A tryptophan on one strand of the target, an AMP-binding enzyme from Gammaproteobacteria, sat in the middle of the site, flanked by an aspartate-bearing loop, a glycine-rich turn and a second tryptophan. The binder was an 85-residue helical minibinder. Every structure and binding effect described here was computed, and none was measured.

Target sequence: MIKSGGEWVSSLALEDLIGQHPDVAAVAVVARPDPDWGECPHALVVARPDDDQLDAEAIRSHLQQYVDAGRISSWWVPREIELVDDIPRTSVGKIDKKAIRHRLAQS

Starting binder: SLRRIVREIAENAPGMSIAEILEELQRRLERVLGSVVAHRVVNRIRSALYDNGMSSRNVSKLMRFIEEQVVILVAEEERRAYLNQ

Structure prediction before any mutation:
């Protein structure tokens, strides 16, 4: 759960919606501190191996359809979407959100 | 009045984040509108602030925008309640 502007955003629900995009192979959503919003959602996205066209704007446009349908509010849509080759994982193979948050805190 | 509520928040807004301002606004609006309507109004304001890239760095602009939105959105809620009678 991410608290943005005093209201909750589900990182799991957001991961599910982003992951529904046909060119997305993997996604992780974590909270990033923000001086005005408290926290904002930050997405790491891995494109499918056979795709070289996916970018942050395509993912925002995909999410915008859910905003327009009233299924999520606009502040759910991450301003920061990072296309990466791989998402950090723990020694047991689970996505390592602590490592992601630690890296974001150092930027 | 609604404008008075917003202006009282504005008196303490320097040094507050957008999140803090919205939390205080919701608490105050709950007393006059009830929790359901207040939450709905504040959620729409949150979206408007996000969509327009508003920042607490210009507190006067931020609070004027919030005041205008509160007046508009509460009037819409009152019309909604009237039409459902």
């Amino acid at each position: 759960m991410i608290k943005s502007g005093g209201e909750w955003v589900s990182s799991l629900a957001l991961e599910d919606l982003i992951g529904q995009h046909p060119d997305v192979a993997a996604v992780a959503v974590v909270a990033r501190p923000d001086p005005d919003w408290g926290e904002c959602p930050h997405a790491l996205v891995v494109a499918r191996p056979d795709d070289d066209q996916l970018d942050a704007e395509a993912i925002r446009s995909h999410l915008q359809q859910y905003v327009d349908a009233g299924r999520i509010s606009s502040w759910w849509v991450p301003r920061e979407i990072e296309l990466v080759d791989d998402i950090p994982r723990t020694s047991v193979g689970k996505i390592d959100k602590k490592a992601i948050r630690h890296r974001l805190a150092q930027s | 009045s609604l404008r008075r509520i917003v202006r009282e928040i504005a008196e303490n807004a320097p040094g507050m984040s957008i999140a803090e301002i919205l939390e205080e606004l919701q608490r105050r609006l709950e007393r006059v509108l009830g929790s359901v309507v207040a939450h709905r109004v504040v959620n729409r304001i949150r979206s408007a602030l996000y969509d327009n890239g508003m920042s607490s760095r210009n507190v006067s602009k931020l609070m004027r925008f919030i005041e205008e939105q509160v007046v508009i959105l509460v009037a819409e809620e009152e019309r909604r309640a009237y039409l459902n009678q």

In the starting model, binder Ile18 and Ala19, at the start of helix 2, met target Asp36 and that central tryptophan, Trp37. Binder helix 3 lay across target Trp37 and Trp75. Each variant was made from, and compared with, the best design up to that point, called the parent sequence.

## Variant 1: position 53

Looked at Gly53 to Pro. Predicted call: essentially no change in binding. Both residues, in the loop after helix 3, only grazed target Arg79. Binder Ser47 gained a hydrogen bond to target Ser74, while the backbones of Ile18 and Ser56 each lost one to target Asp36. This edge position seemed to tolerate a stiffer residue, but the edit was not kept.

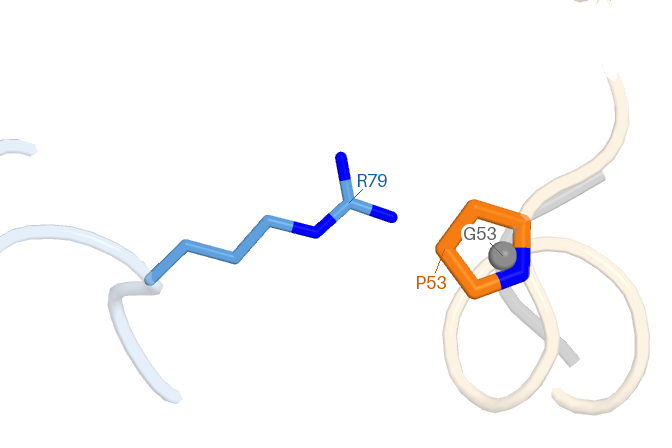
Gly53 to Pro beside target Arg79, with the old side chain gray, the new one orange and target residues blue. In every panel, a dashed line is a polar contact in that particular model; only those that persist from model to model count as bonds in the text.

## Variant 2: positions 17, 18 and 43

Binder with Ser17 to Asn, Ile18 to Asn and Asn43 to Phe — a far weaker predicted hit than the parent sequence. The complex could not be modelled reliably. Ser17 had rested against target Asp36, Ile18 against Asp36 and Trp37, and Asn43 against Trp75. A polar residue at 18 may have covered Trp37 poorly, though no edit could be blamed individually.

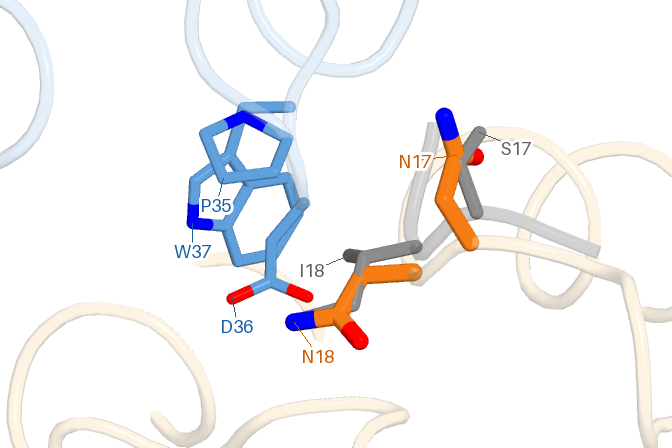
Ile18 to Asn and Ser17 to Asn, with target Pro35, Asp36 and Trp37.

## Variant 3: position 18

Ile18 to Pro appeared severely detrimental to predicted binding, and no dependable placement emerged. Ile18 had hydrogen-bonded through its backbone to target Asp36 and lain against Trp37. Proline has no amide hydrogen to donate and a differently shaped side chain, so it plausibly disturbed both roles.

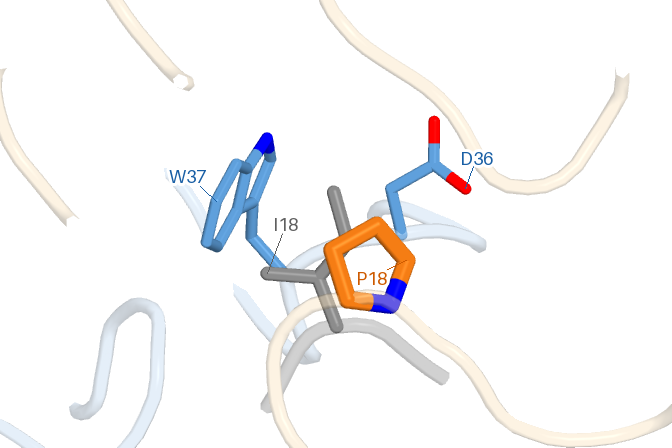
Ile18 to Pro, with target Asp36 and Trp37.

## Variant 4: position 49

Looked at Leu49 to Glu. Predicted call: greatly reduced binding. The model no longer settled on a binding mode. Leu49, on helix 3, had given target Trp37 a hydrocarbon surface to lean on. Burying a carboxylate beside that ring would cost it its water, a likely reason for the drop.

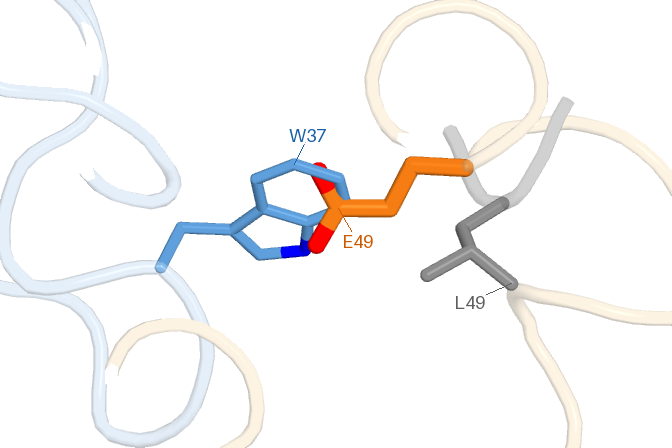
Leu49 to Glu beside target Trp37, laid onto the earlier design's pose.

## Variant 5: positions 39, 46, 50 and 51

Binder with His39 to Gln, Arg46 to Val, Tyr50 to Phe and Asp51 to Ser — predicted to be a much weaker hit, with its placement uncertain. In the parent sequence these helix 3 residues hydrogen-bonded to target Glu7, the Gly5 backbone, the Val77 backbone and Ser74, respectively. Arg46 and Tyr50 also touched both target tryptophans. Valine lacks arginine's reach and phenylalanine lacks tyrosine's hydroxyl, so several supports may have gone at once.

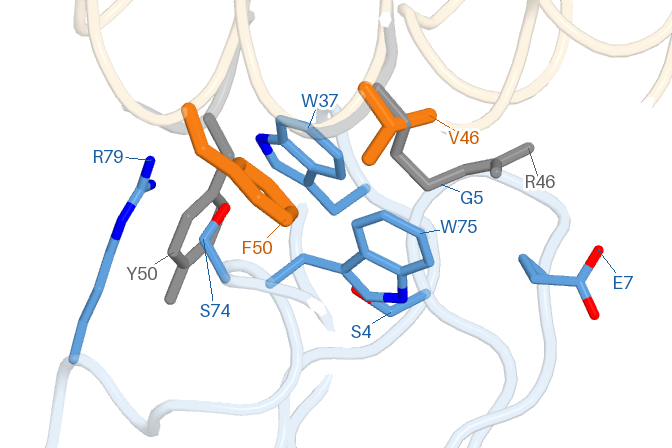
Tyr50 to Phe and Arg46 to Val, laid onto the earlier pose, with target Gly5, Glu7, Trp37 and Trp75.

## Variant 6: position 17

Ser17 to Asn appeared beneficial to predicted binding. In the loop before helix 2, serine had simply rested against target Asp36. Asparagine kept that contact and added a hydrogen bond to the backbone of target Pro35, probably because its amide reached farther. The edit was carried forward, and its effect here suggested that the trouble in variant 2 lay at position 18 or 43.

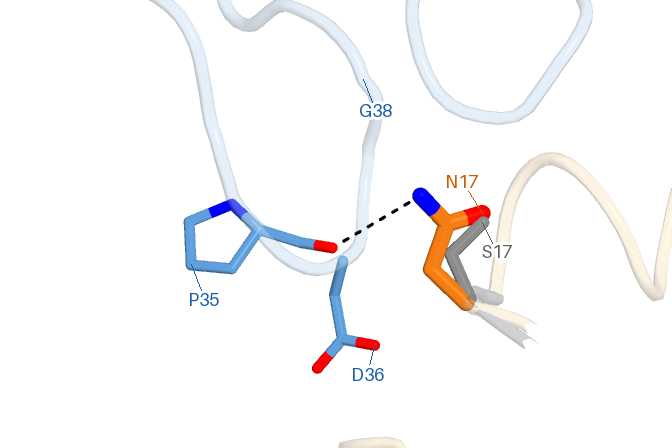
Ser17 to Asn, with target Pro35, Asp36 and Gly38.

## Variant 7: positions 23, 50, 64 and 73

Looked at Glu23 to Met, Tyr50 to Trp, Arg64 to Ala and Leu73 to Ala. Predicted call: enhanced binding. Trp50 retained tyrosine's contacts with target Trp37, Ser74, Trp75 and Arg79 and also reached Cys40. It hydrogen-bonded to the backbone of Ser74, whereas tyrosine had bonded to Val77 and Arg79. Met23, on helix 2, gave up the salt bridge to target Lys3 but stayed against Gly6, and binder Arg46 lost its close fit to target Gly5. Positions 64 and 73, on binder helix 4, made no lasting target contact.

The larger ring filling more of the site was a plausible explanation, though it was never tested alone. All four edits entered the parent sequence.

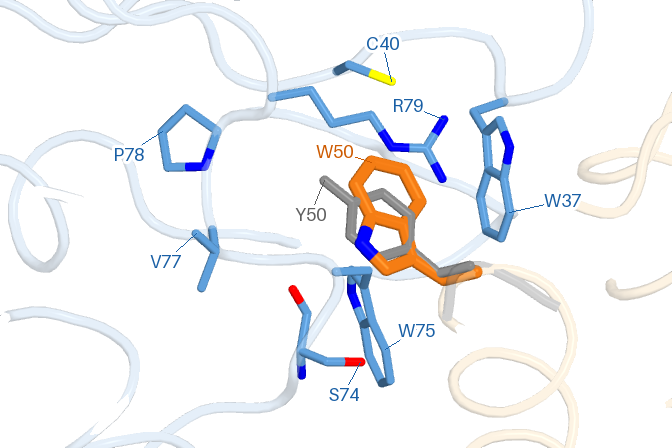
Tyr50 to Trp, with target Trp37, Cys40, Ser74, Trp75 and Arg79.

## Variant 8: positions 18, 23, 49 and 56

Binder with Ile18 to Ser, Met23 to Trp, Leu49 to Lys and Ser56 to Leu — a far weaker hit in the prediction, with no trustworthy complex. Ile18 and Leu49, nonpolar neighbours of target Trp37, became polar and charged. Leucine could not reproduce the Ser56 hydroxyl's bond to target Asp36, and tryptophan added bulk by Gly6. Any of these could have contributed.

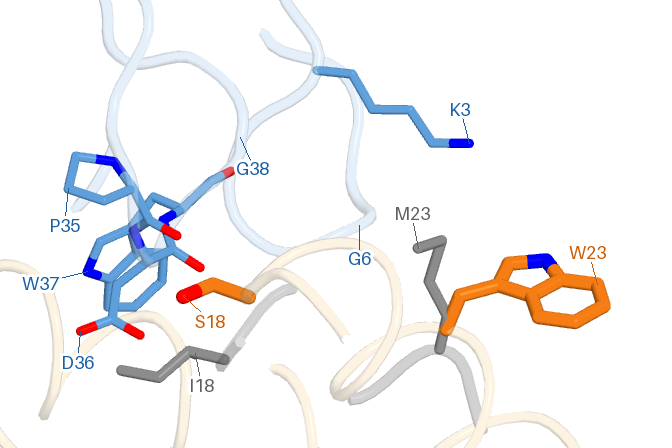
Ile18 to Ser and Met23 to Trp, laid onto the earlier pose, with target Lys3, Gly6, Asp36 and Trp37.

## Variant 9: positions 18, 43 and 56

Ile18 to Met, Asn43 to Asp and Ser56 to Glu together appeared highly detrimental to modelled binding. Asp43 formed hydrogen bonds to target Ser73 and Trp75, but the binder's hold on Asp36 loosened. Met18 kept only the backbone-to-backbone bond there, Glu56 lost serine's bonds, and Asn17 came away from target Pro35 and Asp36. Binder Trp50 also left target Cys40. Repulsion between Glu56 and Asp36 may have been part of the cause.

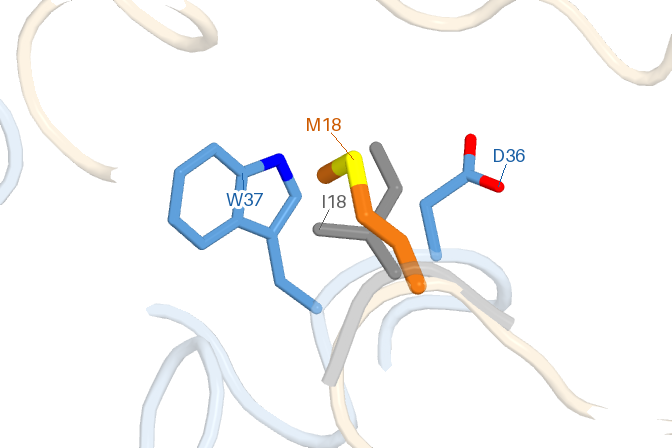
Ile18 to Met, with target Asp36 and Trp37.

## Variant 10: positions 2, 5 and 49

Looked at Leu2 to Pro, Ile5 to Val and Leu49 to Val. Predicted call: improved binding. Val49 lay against target Trp37 as leucine had, and binder Arg46 regained its fit to target Gly5. The two helix 1 positions had no persistent target contact. A smaller, still nonpolar residue at 49 may have let helix 3 settle more closely, but the contacts did not show which edit mattered. All three were carried forward.

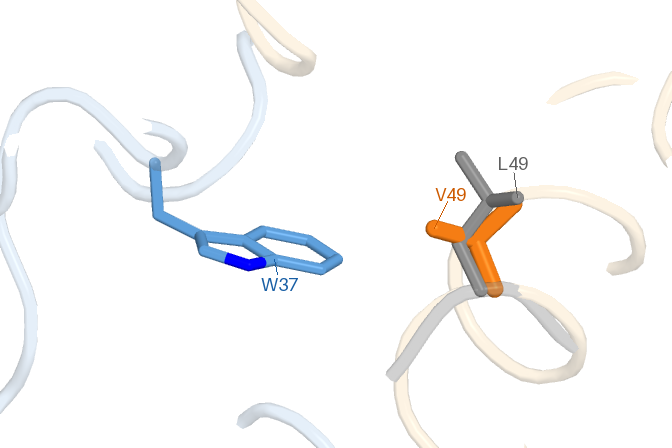
Leu49 to Val beside target Trp37.

## Variant 11: positions 18, 19, 39 and 47

Binder with Ile18 to Leu, Ala19 to Leu, His39 to Met and Ser47 to Ala — expected to be a much weaker hit than the parent sequence. Its position on the target was unresolved. Ala19 had nestled against target Gly5 and Trp37, where leucine may have been too large. The edits also reshaped position 18 and removed the side chains that hydrogen-bonded to target Glu7 (His39) and Trp75 (by then, Ser47).

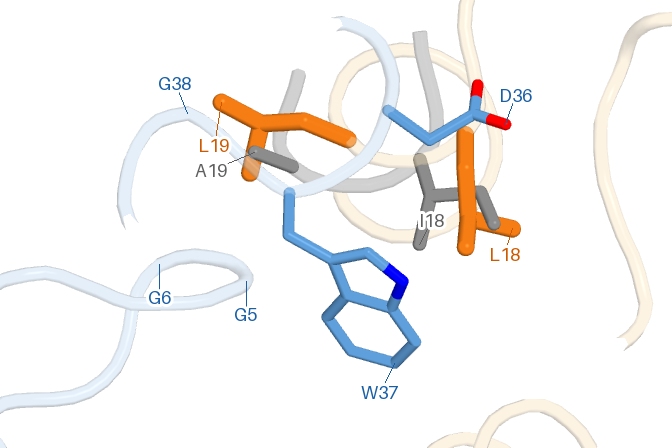
Ala19 to Leu and Ile18 to Leu, with target Gly5, Gly6, Asp36 and Trp37.

## Variant 12: positions 19, 55 and 56

Ala19 to Ile, Ser55 to Gln and Ser56 to Val appeared strongly detrimental to predicted binding. Ile19 reached target Gly6 but lost alanine's backbone bond to Asp36. Gln55 moved against Asp36, while Val56 kept only its backbone bond to it. Binder Asn17 lost its contacts, and Ile18 lost a hydrogen bond to Asp36. The added bulk may have wedged the two loops apart.

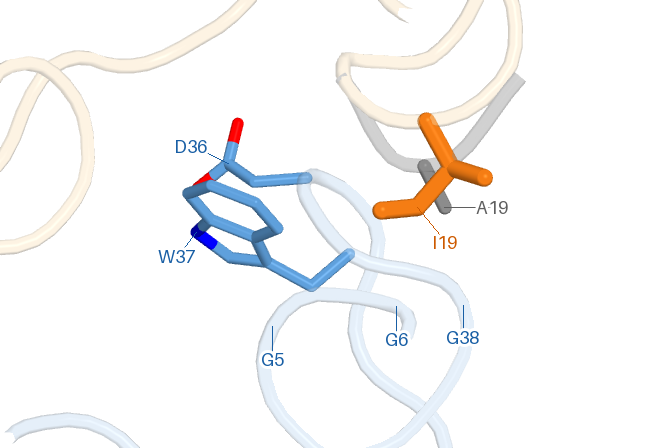
Ala19 to Ile, with target Gly5, Gly6, Asp36 and Trp37.

## Variant 13: position 18

Looked at Ile18 to Tyr. Predicted call: sharply reduced binding. Tyrosine still touched target Asp36 and Trp37 and kept the backbone-to-backbone bond, but the backbone's other bond to Asp36 disappeared. Binder Leu22 came against target Gly5. Since variant 1 had lost that same bond harmlessly, the contacts did not fully explain the drop, and the ring's shape may have been a poor fit.

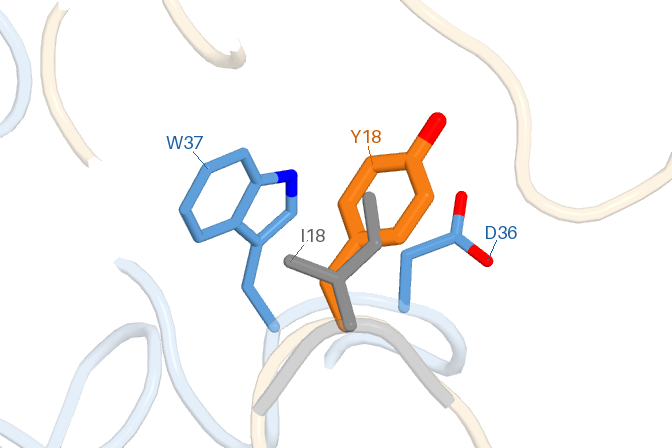
Ile18 to Tyr, with target Asp36 and Trp37.

## Variant 14: position 17

Binder with Asn17 to Tyr — a weaker predicted hit than the parent sequence. Tyrosine lay against target Pro35 and Asp36 but made no hydrogen bond to the Pro35 backbone, and binder Leu22 again met target Gly5. Serine had also lacked that bond, suggesting that it mattered more here than side-chain size.

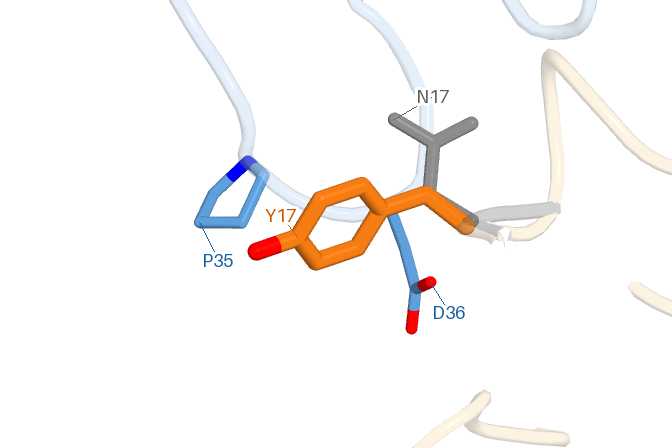
Asn17 to Tyr, with target Pro35 and Asp36.

## Variant 15: positions 17, 22 and 50

Asn17 to Tyr, Leu22 to Asn and Trp50 to Leu appeared very detrimental to computed binding, leaving no credible docked model. The drop exceeded that from Tyr17 alone. Leucine at 50 could supply neither the broad ring nor its bond to target Ser74. Leu22 had only brushed target Gly5 and Trp37, but a polar replacement might have unsettled the binder's own fold.

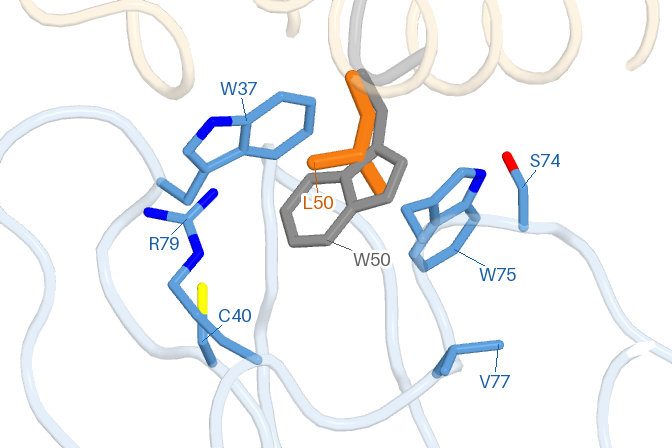
Trp50 to Leu, laid onto the earlier pose, with target Trp37, Cys40, Ser74, Trp75 and Arg79.

## Variant 16: positions 23, 46, 50 and 51

Looked at Met23 to Lys, Arg46 to Tyr, Trp50 to Phe and Asp51 to Asn. Predicted call: much poorer binding. No reliable arrangement was found. Lysine brought a positive charge near target Lys3, and tyrosine put a rigid ring where arginine had threaded between the target tryptophans. Phe50 had no donor for target Ser74, and Asp51's bond to that serine may also have suffered. These possible costs could not be separated.

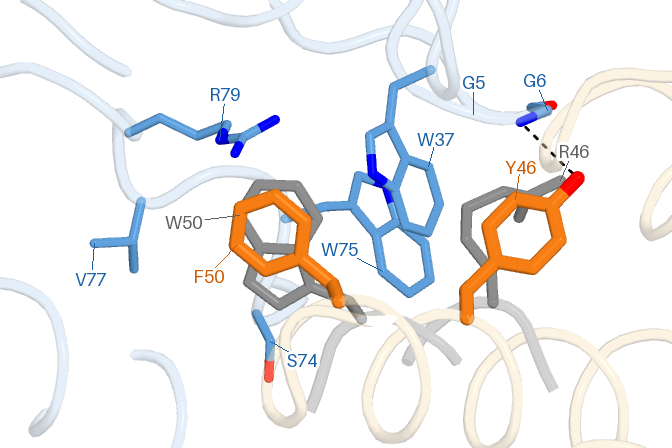
Arg46 to Tyr and Trp50 to Phe, with target Gly5, Trp37, Ser74 and Trp75.

## Variant 17: positions 46, 47, 49 and 51

Binder with Arg46 to Leu, Ser47 to Asn, Val49 to Ala and Asp51 to Leu — modelled as a far weaker hit. Leu46 touched the same target residues as arginine but could not bond to the Gly5 backbone. Asn47 bonded to target Ser74 instead of Trp75, while Ala49 and Leu51 hardly reached Trp37 and Ser74. Binder Asn17, Ile18 and Trp50 each lost a hydrogen bond too. Nonpolar contact apparently did not make up for these losses.

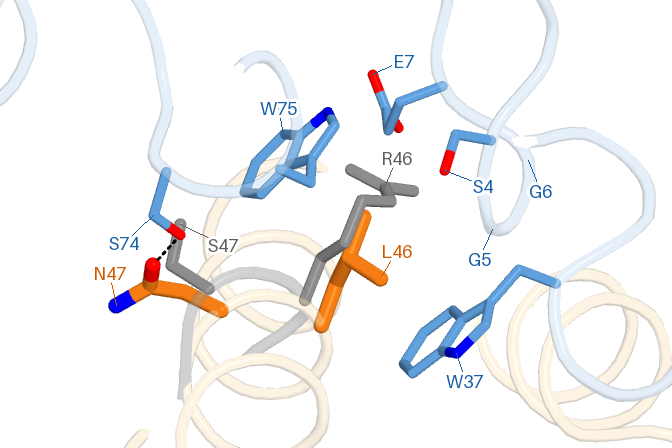
Arg46 to Leu and Ser47 to Asn, with target Gly5, Glu7, Trp37, Ser74 and Trp75.

## Variant 18: positions 17, 19, 43 and 51

Asn17 to Met, Ala19 to Met, Asn43 to Thr and Asp51 to Asn appeared heavily detrimental to predicted binding. Met17 lost the bond to target Pro35, and Asn51 the bond to Ser74. Met19 kept alanine's contacts, and Thr43 rested on target Trp75. Elsewhere, binder Met23 left target Gly6, His39 lost Glu7, and Ser47 switched from Trp75 to Ser74. The pattern suggested a small shift of the binder, perhaps to accommodate Met19.

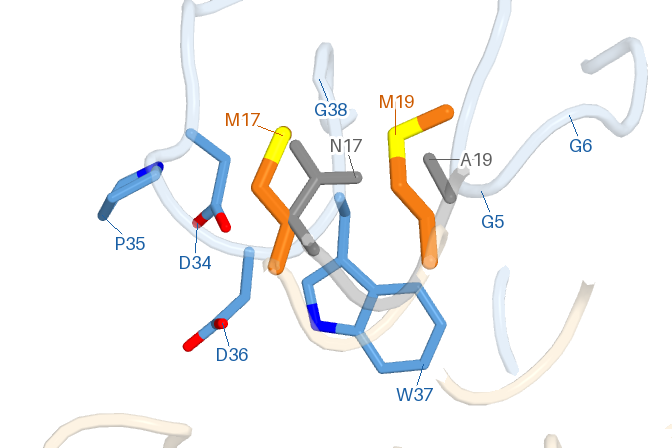
Ala19 to Met and Asn17 to Met, with target Gly5, Pro35, Asp36 and Trp37.

## What the predictions favored

The best design was variant 10, which had a confidently modelled interface and was predicted to bind far better than the start. It carried Leu2 to Pro, Ile5 to Val, Ser17 to Asn, Glu23 to Met, Leu49 to Val, Tyr50 to Trp, Arg64 to Ala and Leu73 to Ala.

Final binder: SPRRVVREIAENAPGMNIAEILMELQRRLERVLGSVVAHRVVNRIRSAVWDNGMSSRNVSKLMAFIEEQVVIAVAEEERRAYLNQ

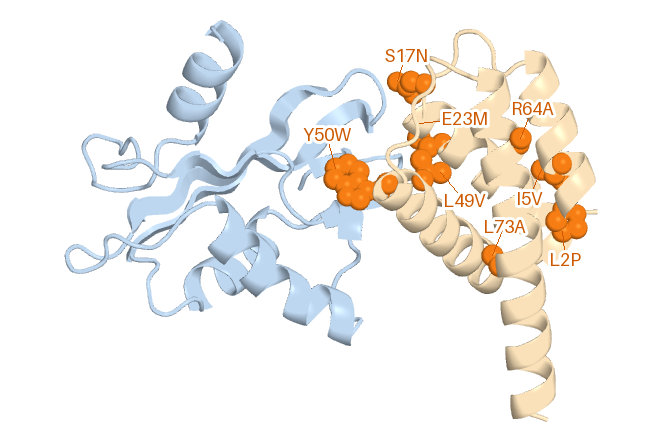
The final complex, with the target pale blue, the binder pale orange and side chains that differ from the start as orange spheres.

The predictions favored a close nonpolar fit around target Trp37: isoleucine at binder position 18, a small alanine at 19, and valine or leucine at 49. Around target Pro35 and Asp36 they favored hydrogen bonds, from Asn17, Ser56 and the backbones of 18 and 19. Along helix 3, the best design used Arg46 to span both tryptophans and bond to target Gly5, and a large aromatic with a donor at 50. His39, Ser47 and Asp51 added polar links to target Glu7, Trp75 and Ser74. The salt bridge from binder position 23 seemed dispensable.

The clearest things to avoid, each predicted from a single edit, were proline or tyrosine at 18, glutamate at 49, and tyrosine in place of Asn17. With less certainty, because they came only in combination, the predictions also disfavored enlarging Ala19, replacing Arg46 or Ser56, and putting leucine or phenylalanine at 50.